Target, non-specific lipid-transfer protein 1 from Vigna radiata var. radiata: MTCGQVQGNLAQCIGFLQKGGVVPPSCCTGVKNILNSSRTTADRRAVCSCLKAAAGAVRGINPNNAEALPGKCGVNIPYKISTSTNCNSIN

Starting design, a 79-residue minibinder: SSAEDRRAERAFDRIERAFRRRGERRALQNIQQAHNYFRAARYFPHLYRDLRQKLLALRRRHPEFRPDFDRLLRFVDAQ

Backbone model:
């Protein structure tokens, strides 16, 4: 999955990430698409790098909303996404 | 510009309100998806191409909103 595809899948989440509130169902679909495409360590590291870049590019992301998003979508993501995340440590 | 952004936002809002009042759930979902791409494209400019395709499809199906879709497409084509 390319960074462009990751960004397209997360486009529906930007409003929640910035402002909170109800997570649109299309946002959770995008999150699940990303997870279902991340089956190998290399895939997970590549997606991590794309998410790290997106976290640096989008202004006004609330860290609490970003942390809450996987749980609100019923998925588990075992690492935090930030500009400081070490993507090479992800297995 | 800020004014162009506000005009685009109002066009989305008008279409969304109309689809909501008419009970057109699929059309409402489709315009809301386009609206979310509009929000994201300022950070990820490659999404403007995808947004353009969504708007063209919506304009074809909903000619009653052609002025609003033409405004949105002009905004997208200027990016």
């Amino acid at each position: 999955m390319t960074c462009g595809q990751v960004q397209g899948n997360l486009a529906q989440c930007i409003g929640f990430l910035q402002k909170g509130g109800v997570v649109p169902p299309s946002c959770c679909t995008g999150v699940k698409n990303i997870l279902n495409s991340s089956r190998t360590t290399a895939d997970r590291r590549a997606v991590c790098s794309c998410l790290k870049a997106a976290a640096g590019a989008v202004r006004g992301i609330n860290p609490n909303n970003a942390e809450a998003l996987p749980g609100k979508c019923g998925v588990n993501i075992p690492y935090k996404i930030s500009t400081s995340t070490n993507c090479n440590s992800i297995n | 510009s800020s004014a162009e952004d506000r005009r685009a936002e109002r066009a989305f809002d008008r279409i969304e309100r109309a689809f909501r009042r008419r009970g057109e759930r699929r059309a409402l979902q489709n315009i809301q998806q386009a609206h979310n791409y509009f929000r994201a494209a300022r950070y990820f400019p490659h999404l403007y191409r995808d947004l353009r395709q969504k708007l063209l499809a919506l304009r074809r199906r909903h000619p009653e909103f052609r002025p609003d879709f033409d405004r949105l497409l002009r905004f997208v084509d200027a990016q």

The site is a largely helical surface formed by target residues from G4 to Q18, together with target A54 and V58. From helix 2 of the starting binder, N36 packs against and hydrogen bonds to target Q12, Y37 and A40 rest on target A11, and Y43 lies against target I14 and V58 while hydrogen bonding to target Q18. F44, in the following loop, contacts target Q7, A54 and V58. H46, in helix 3, meets target G4 and Q7 and hydrogen bonds to the latter.

All structures and binding outcomes here are a model's predictions, not measurements. Each mutant is compared with its parent, the best design up to that point, and residues belong to the binder unless marked as the target's.

Mutant 1 changes H to R at position 35, Y to F at position 37 and H to R at position 46, and predicted binding is greatly improved. The binder shifts, and the ring at 37 moves from target A11 to target G4 and Q5. R46 gives up the histidine's contacts, while position 35 has no steady partner before or after. N36 now packs against target G8 instead of target Q12, R39 takes up target Q12, F44 reaches target I14, and Y43 loses its hydrogen bond. The new seating may explain the gain, but no single mutation can be credited. This mutant becomes the parent.

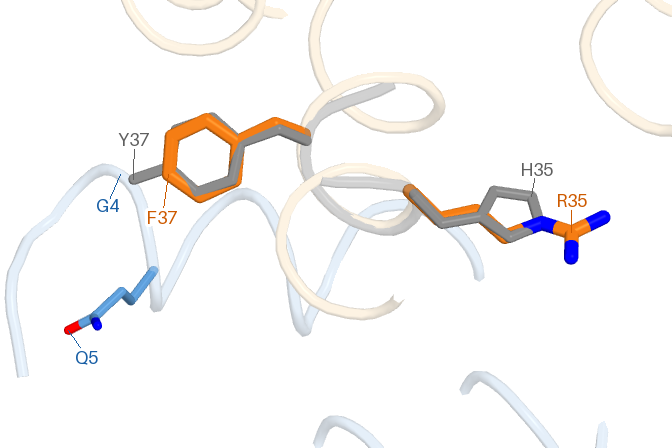
Y to F at position 37 and H to R at position 35, with the old binder laid onto the new pose, old side chains in gray, new ones in orange, and target G4 and Q5 in blue. Here and below, any dashes link polar atoms that lie close in one sampled model; the description keeps to bonds found in a majority of the models.

Mutant 2 combines F to Y at position 37, R to D at position 46 and K to L at position 54, a set predicted to be harmful. Y37 keeps target G4 but not Q5, and R39 leaves target Q12, although Q33 gains a hydrogen bond to target Q5 and L47 meets target G4. Positions 46 and 54, in helix 3, make no steady target contact in either form. Their mutations lower the binder's positive charge, an effect that cannot be separated here from the altered packing.

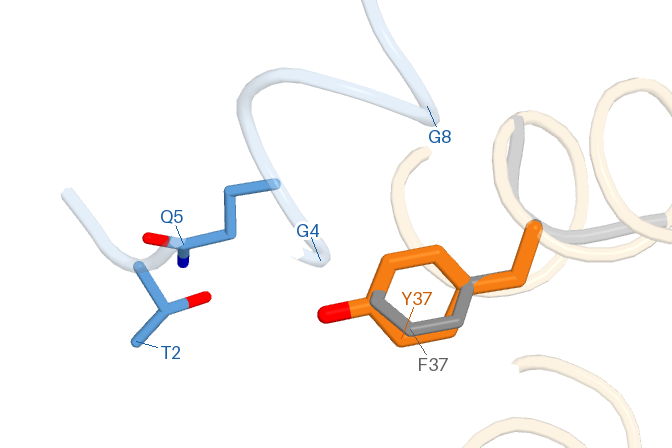
F to Y at position 37, beside target T2, G4, Q5 and G8.

In mutant 3, Q to S at position 33, A to Q at position 40 and F to M at position 44 are predicted to destabilize the complex severely. In the parent, Q33 grazes target Q5, A40 sits lightly against target Q7, G8 and A11, and F44 nestles among target Q7, I14, A54, A57 and V58. The mutant cannot be placed reliably. Crowding at 40 and loss of the ring at 44 are both plausible causes.

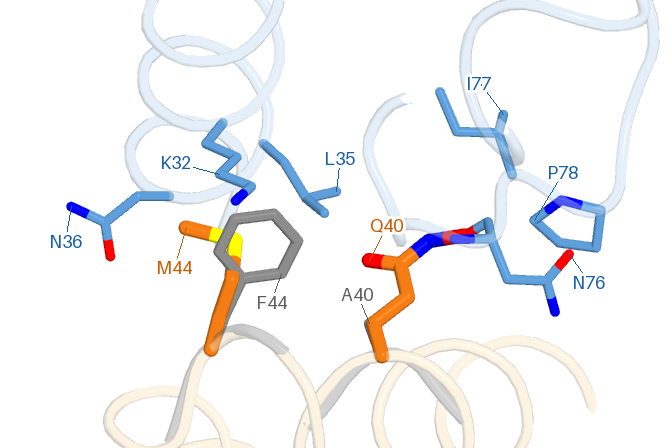
F to M at position 44 and A to Q at position 40, with the old binder laid onto the new pose, near target K32, L35, N36, N76, I77 and P78.

Mutant 4 carries only F to L at position 37, and predicted binding is sharply reduced. F37 lies on target G4 and Q5, whereas the leucine variant has no dependable binding mode. Glycine leaves the helix backbone exposed, and a flat ring probably covers that surface better than a branched side chain does.

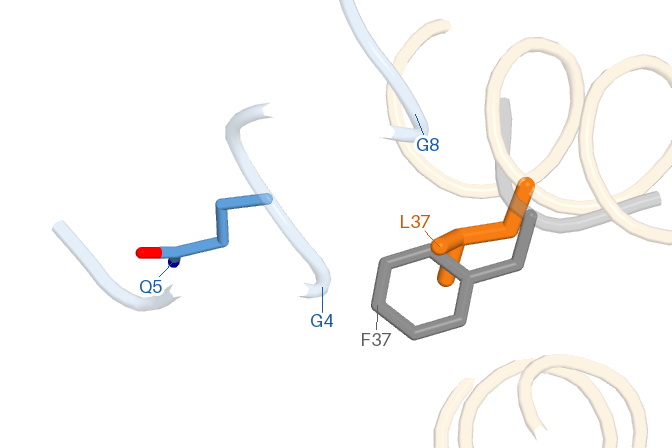
F to L at position 37, with target G4, Q5 and G8.

A to G at position 40, in mutant 5, is predicted to be damaging. Of the alanine's light contacts with target Q7, G8 and A11, only the one with A11 remains. R39 also loses target Q12, while N36 gains a hydrogen bond to target N9 and L47 reaches target G4 and Q7. The alanine methyl may fill a small space, and it may also steady helix 2, since glycine favors helices much less.

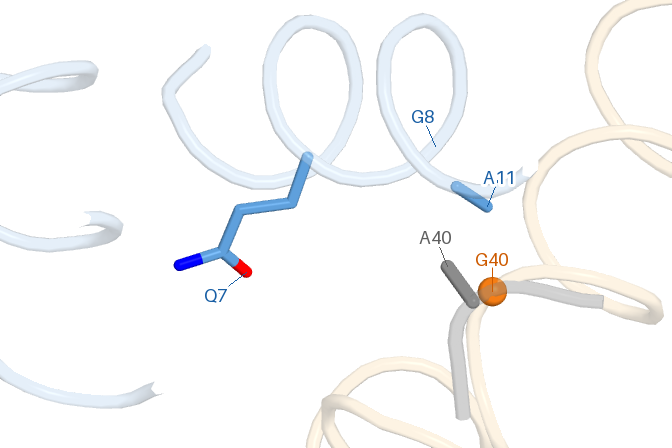
A to G at position 40, facing target Q7, G8 and A11.

Mutant 6 introduces L to A at position 58, D to T at position 68 and F to R at position 75, which together are predicted to be advantageous. Position 58 lies in helix 3 and the others in helix 4. None engages the target steadily before or after, so the contacts do not explain the gain. All three mutations pass into the new parent.

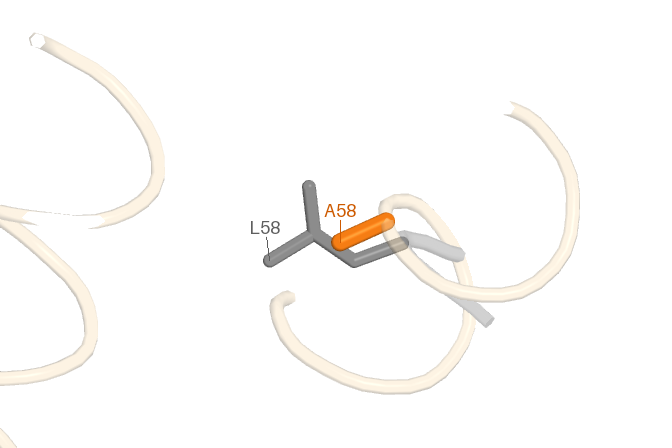
L to A at position 58, with no target residue near enough to be drawn.

With R to S at position 25, Q to G at position 33 and F to Y at position 44, mutant 7 has strongly reduced predicted binding. Y44 retains the phenylalanine's contacts with target Q7, I14, A54 and V58, adds target A57 and hydrogen bonds to the backbone of target A54. G33 loses the light touch on target Q5, and position 25 stays off the interface. Glycine may weaken helix 2, or the hydroxyl may be costly to bury. In either case, added contacts do not guarantee a better prediction.

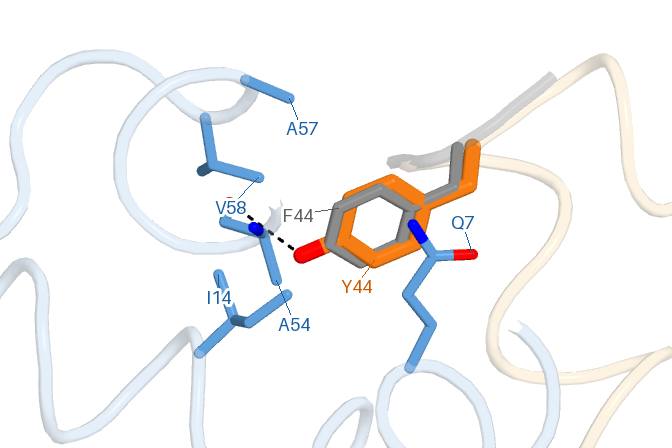
F to Y at position 44, among target Q7, I14, A54, A57 and V58.

Mutant 8 changes F to Y at position 37 alone and is predicted to be slightly helpful. The ring still rests on target G4 and Q5, and the tyrosine adds a hydrogen bond to the backbone of target Q5, the likely source of the small gain. This suggests that tyrosine itself is not the problem in mutant 2, although the backgrounds differ. Y37 is carried forward in the parent.

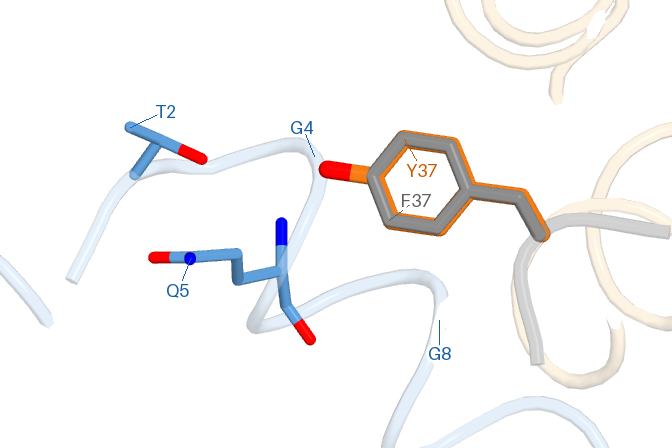
F to Y at position 37, with target T2, G4, Q5 and G8.

Mutant 9, A to S at position 40, is predicted to be highly damaging. The parent's A40 packs against target A11, but with serine the model finds no convincing arrangement. A hydroxyl in this tight, nonpolar spot may shed water without gaining a partner. Alongside the glycine result, this points to a preference for a small, nonpolar side chain.

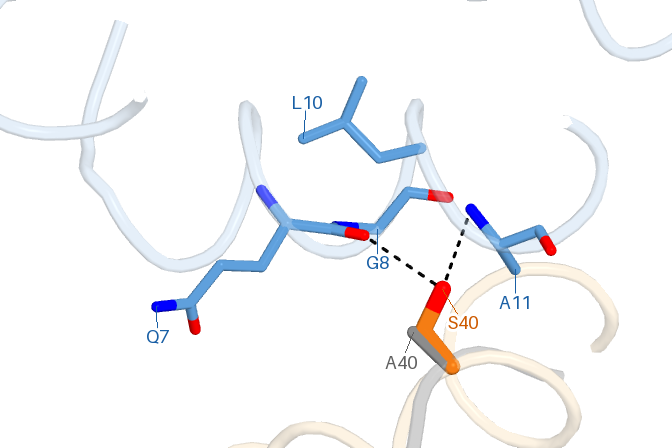
A to S at position 40, near target Q7, G8, L10 and A11.

Mutant 10 joins Q to Y at position 33, A to L at position 40 and F to S at position 44, and predicted binding is reduced. The binder docks differently. Position 33 moves from target Q5 to target Q18 and K19, and position 40 from target A11 to target I14 and V58. S44 hydrogen bonds to target Q12 in place of the phenylalanine's broad packing. Because the pose differs, these contacts do not show that leucine fits where alanine sat.

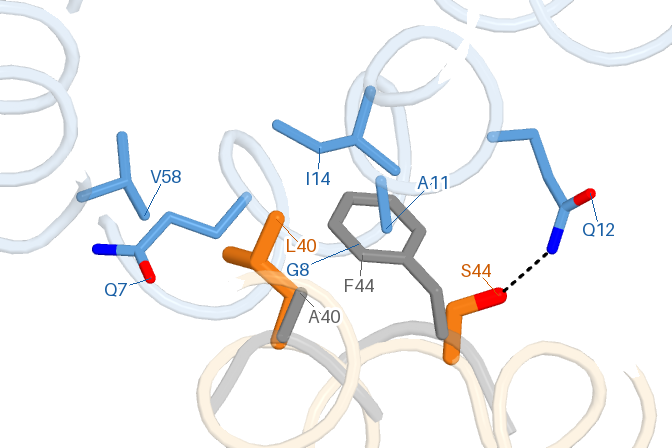
F to S at position 44 and A to L at position 40, with the old binder laid onto the new pose, beside target Q7, G8, A11, Q12, I14 and V58.

The single mutation in mutant 11, Q to L at position 33, is predicted to destabilize the complex greatly. Both side chains only brush target Q5. Elsewhere, F44 loses target I14 and L47 gains target G4. These modest changes do not readily account for so large a loss, though a polar amide may suit this edge of the interface better.

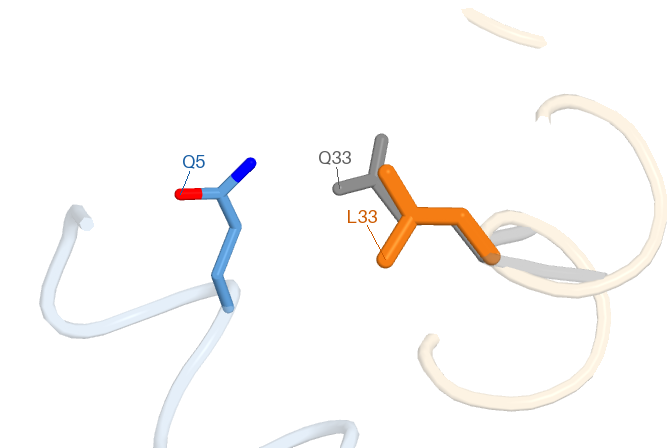
Q to L at position 33, next to target Q5.

Mutant 12 has Q to A at position 33, Y to L at position 37 and Y to E at position 43, and is predicted to be very harmful. No reliable complex emerges. The mutations remove the amide near target Q5, the ring and hydrogen bond at target G4 and Q5, and the ring on target I14, a nonpolar partner ill suited to glutamate. Leucine at 37 could suffice, given mutant 4.

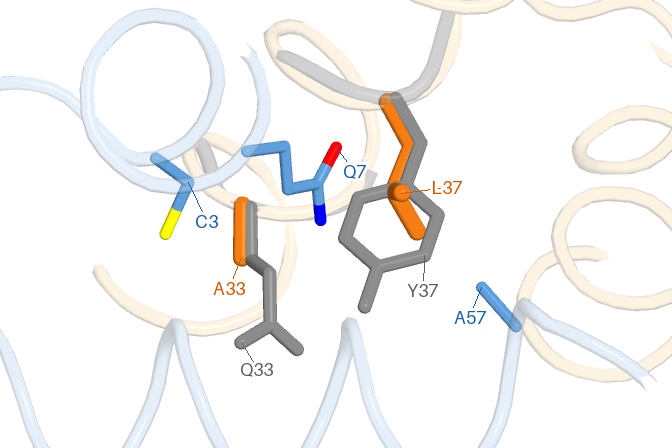
Y to L at position 37 and Q to A at position 33, with the old binder laid onto the new pose, near target C3, Q7 and A57.

For mutant 13, with R to N at position 39, Y to I at position 43 and F to M at position 44, predicted binding is greatly reduced. In the parent, R39 meets target Q12, Y43 meets target I14, and F44 spans target Q7, I14, A54 and V58. The mutant's placement is uncertain. Losing both adjacent rings probably leaves this hydrophobic patch poorly covered, but the individual effects are unresolved.

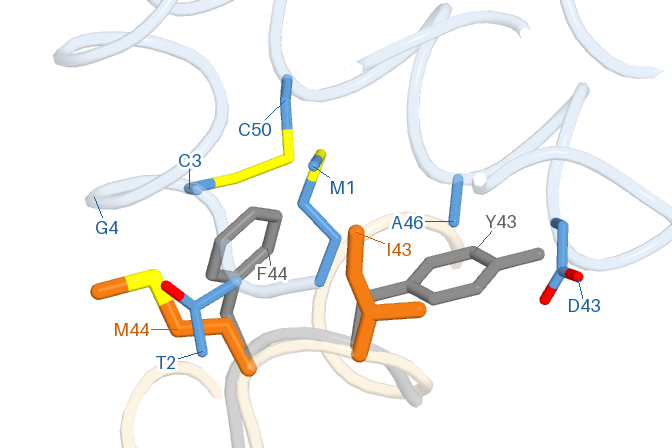
Y to I at position 43 and F to M at position 44, with the old binder laid onto the new pose, near target M1, T2, C3, G4, D43, A46 and C50.

Mutant 14 brings together N to R at position 36, Y to L at position 37 and L to Y at position 51, a combination predicted to be severely damaging. The model settles on no trustworthy pose. N36 lies close against target G8 in the parent, where arginine may be too bulky, and the ring over target G4 and Q5 is again removed. L51, in helix 3, has no steady target contact to lose.

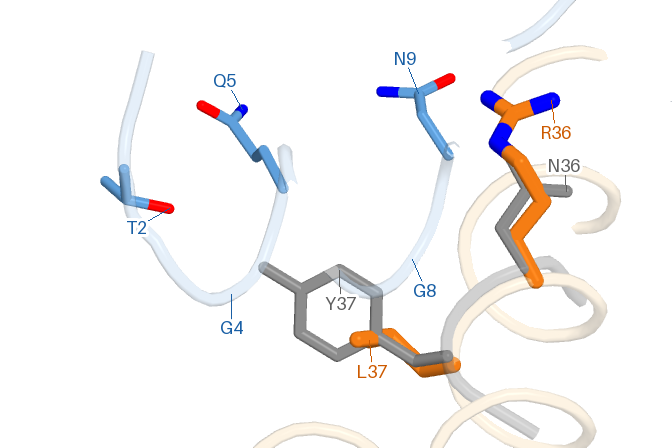
N to R at position 36 and Y to L at position 37, with target T2, G4, Q5, G8 and N9.

In mutant 15, Y to L at position 37, R to G at position 46 and R to A at position 61 are predicted to be strongly harmful. L37 still touches target G4 but loses both the packing and the backbone hydrogen bond at target Q5. Positions 46 and 61 lack steady target contacts in either form. The result fits a need for a ring at 37, though the helix 3 mutations may contribute.

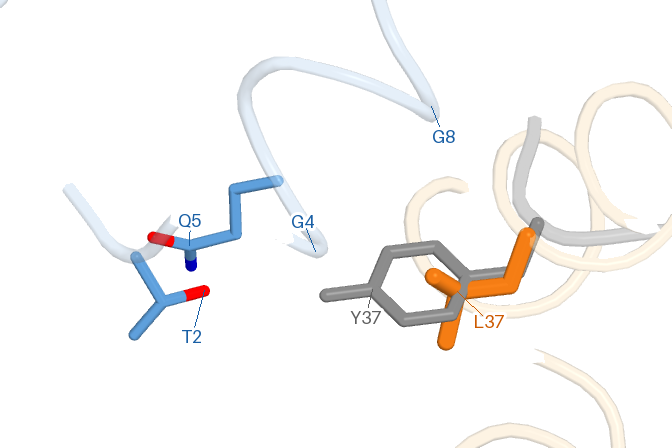
Y to L at position 37, beside target T2, G4, Q5 and G8.

Mutant 16 changes N to Q at position 36, Y to Q at position 37 and Y to I at position 43, and predicted binding is much reduced. The parent's side chains contact target G8, target G4 and Q5, and target I14, respectively, while the mutant cannot be docked with confidence. Stripping two rings from helix 2 is a likely cause, but no mutation is isolated.

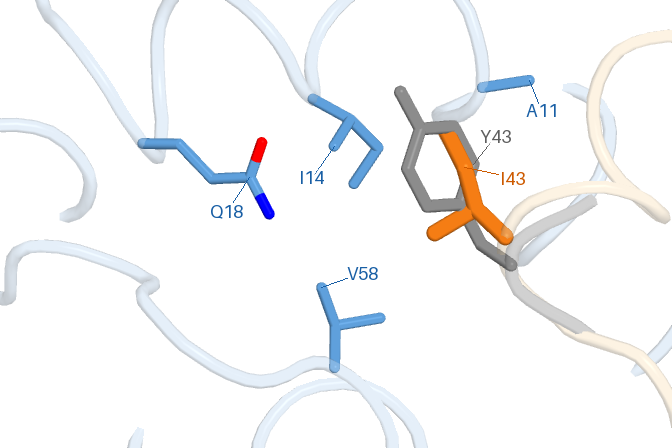
Y to I at position 43, near target A11, I14, Q18 and V58.

Mutant 17, F to Q at position 44, is predicted to destabilize the complex severely. A flexible, polar amide replaces the ring that sits among target Q7, I14, A54 and V58, and no credible pose remains. As a lone mutation, it supports the inference that this mostly nonpolar patch needs a large hydrophobic partner.

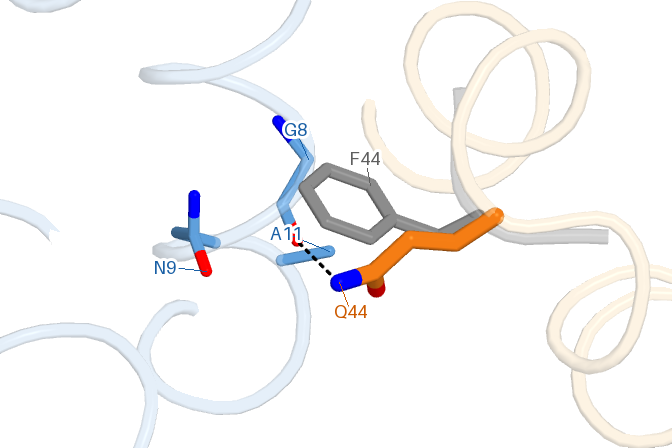
F to Q at position 44, with the old binder laid onto the new pose, near target G8, N9 and A11.

The best design overall is mutant 8: SSAEDRRAERAFDRIERAFRRRGERRALQNIQQARNYFRAARYFPRLYRDLRQKLLAARRRHPEFRPTFDRLLRRVDAQ

It differs from the start by H to R at positions 35 and 46, L to A at position 58, D to T at position 68 and F to R at position 75, with position 37 restored to tyrosine. Predicted binding is greatly improved over the start, and the modelled interface is moderately confident. None of the retained mutations contacts the target steadily, so their influence is presumably indirect.

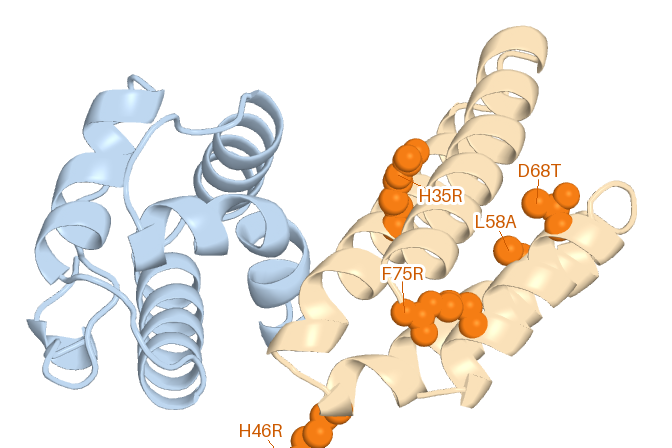
The whole final complex, with the target in pale blue, the binder in pale orange and side chains that differ from the start as orange spheres.

Against this target, the predictions favor a helix and adjoining loop that present aromatic rings to two areas. Position 37 covers target G4 and Q5, where tyrosine, with its backbone hydrogen bond, is slightly preferred to phenylalanine. F44 covers target Q7, I14, A54 and V58, and between the two areas a small, nonpolar alanine at 40 fits against target A11. N36 on target G8, R39 on target Q12 and Y43 on target I14 complete the interface, although none is tested alone, and glutamine is favored at 33 despite its slight contact. The predictions argue most directly against leucine at 33 or 37, glycine or serine at 40 and glutamine at 44. Larger residues at 40, nonaromatic residues at 43, and methionine, serine or tyrosine at 44 also fare poorly, but are seen only alongside other mutations.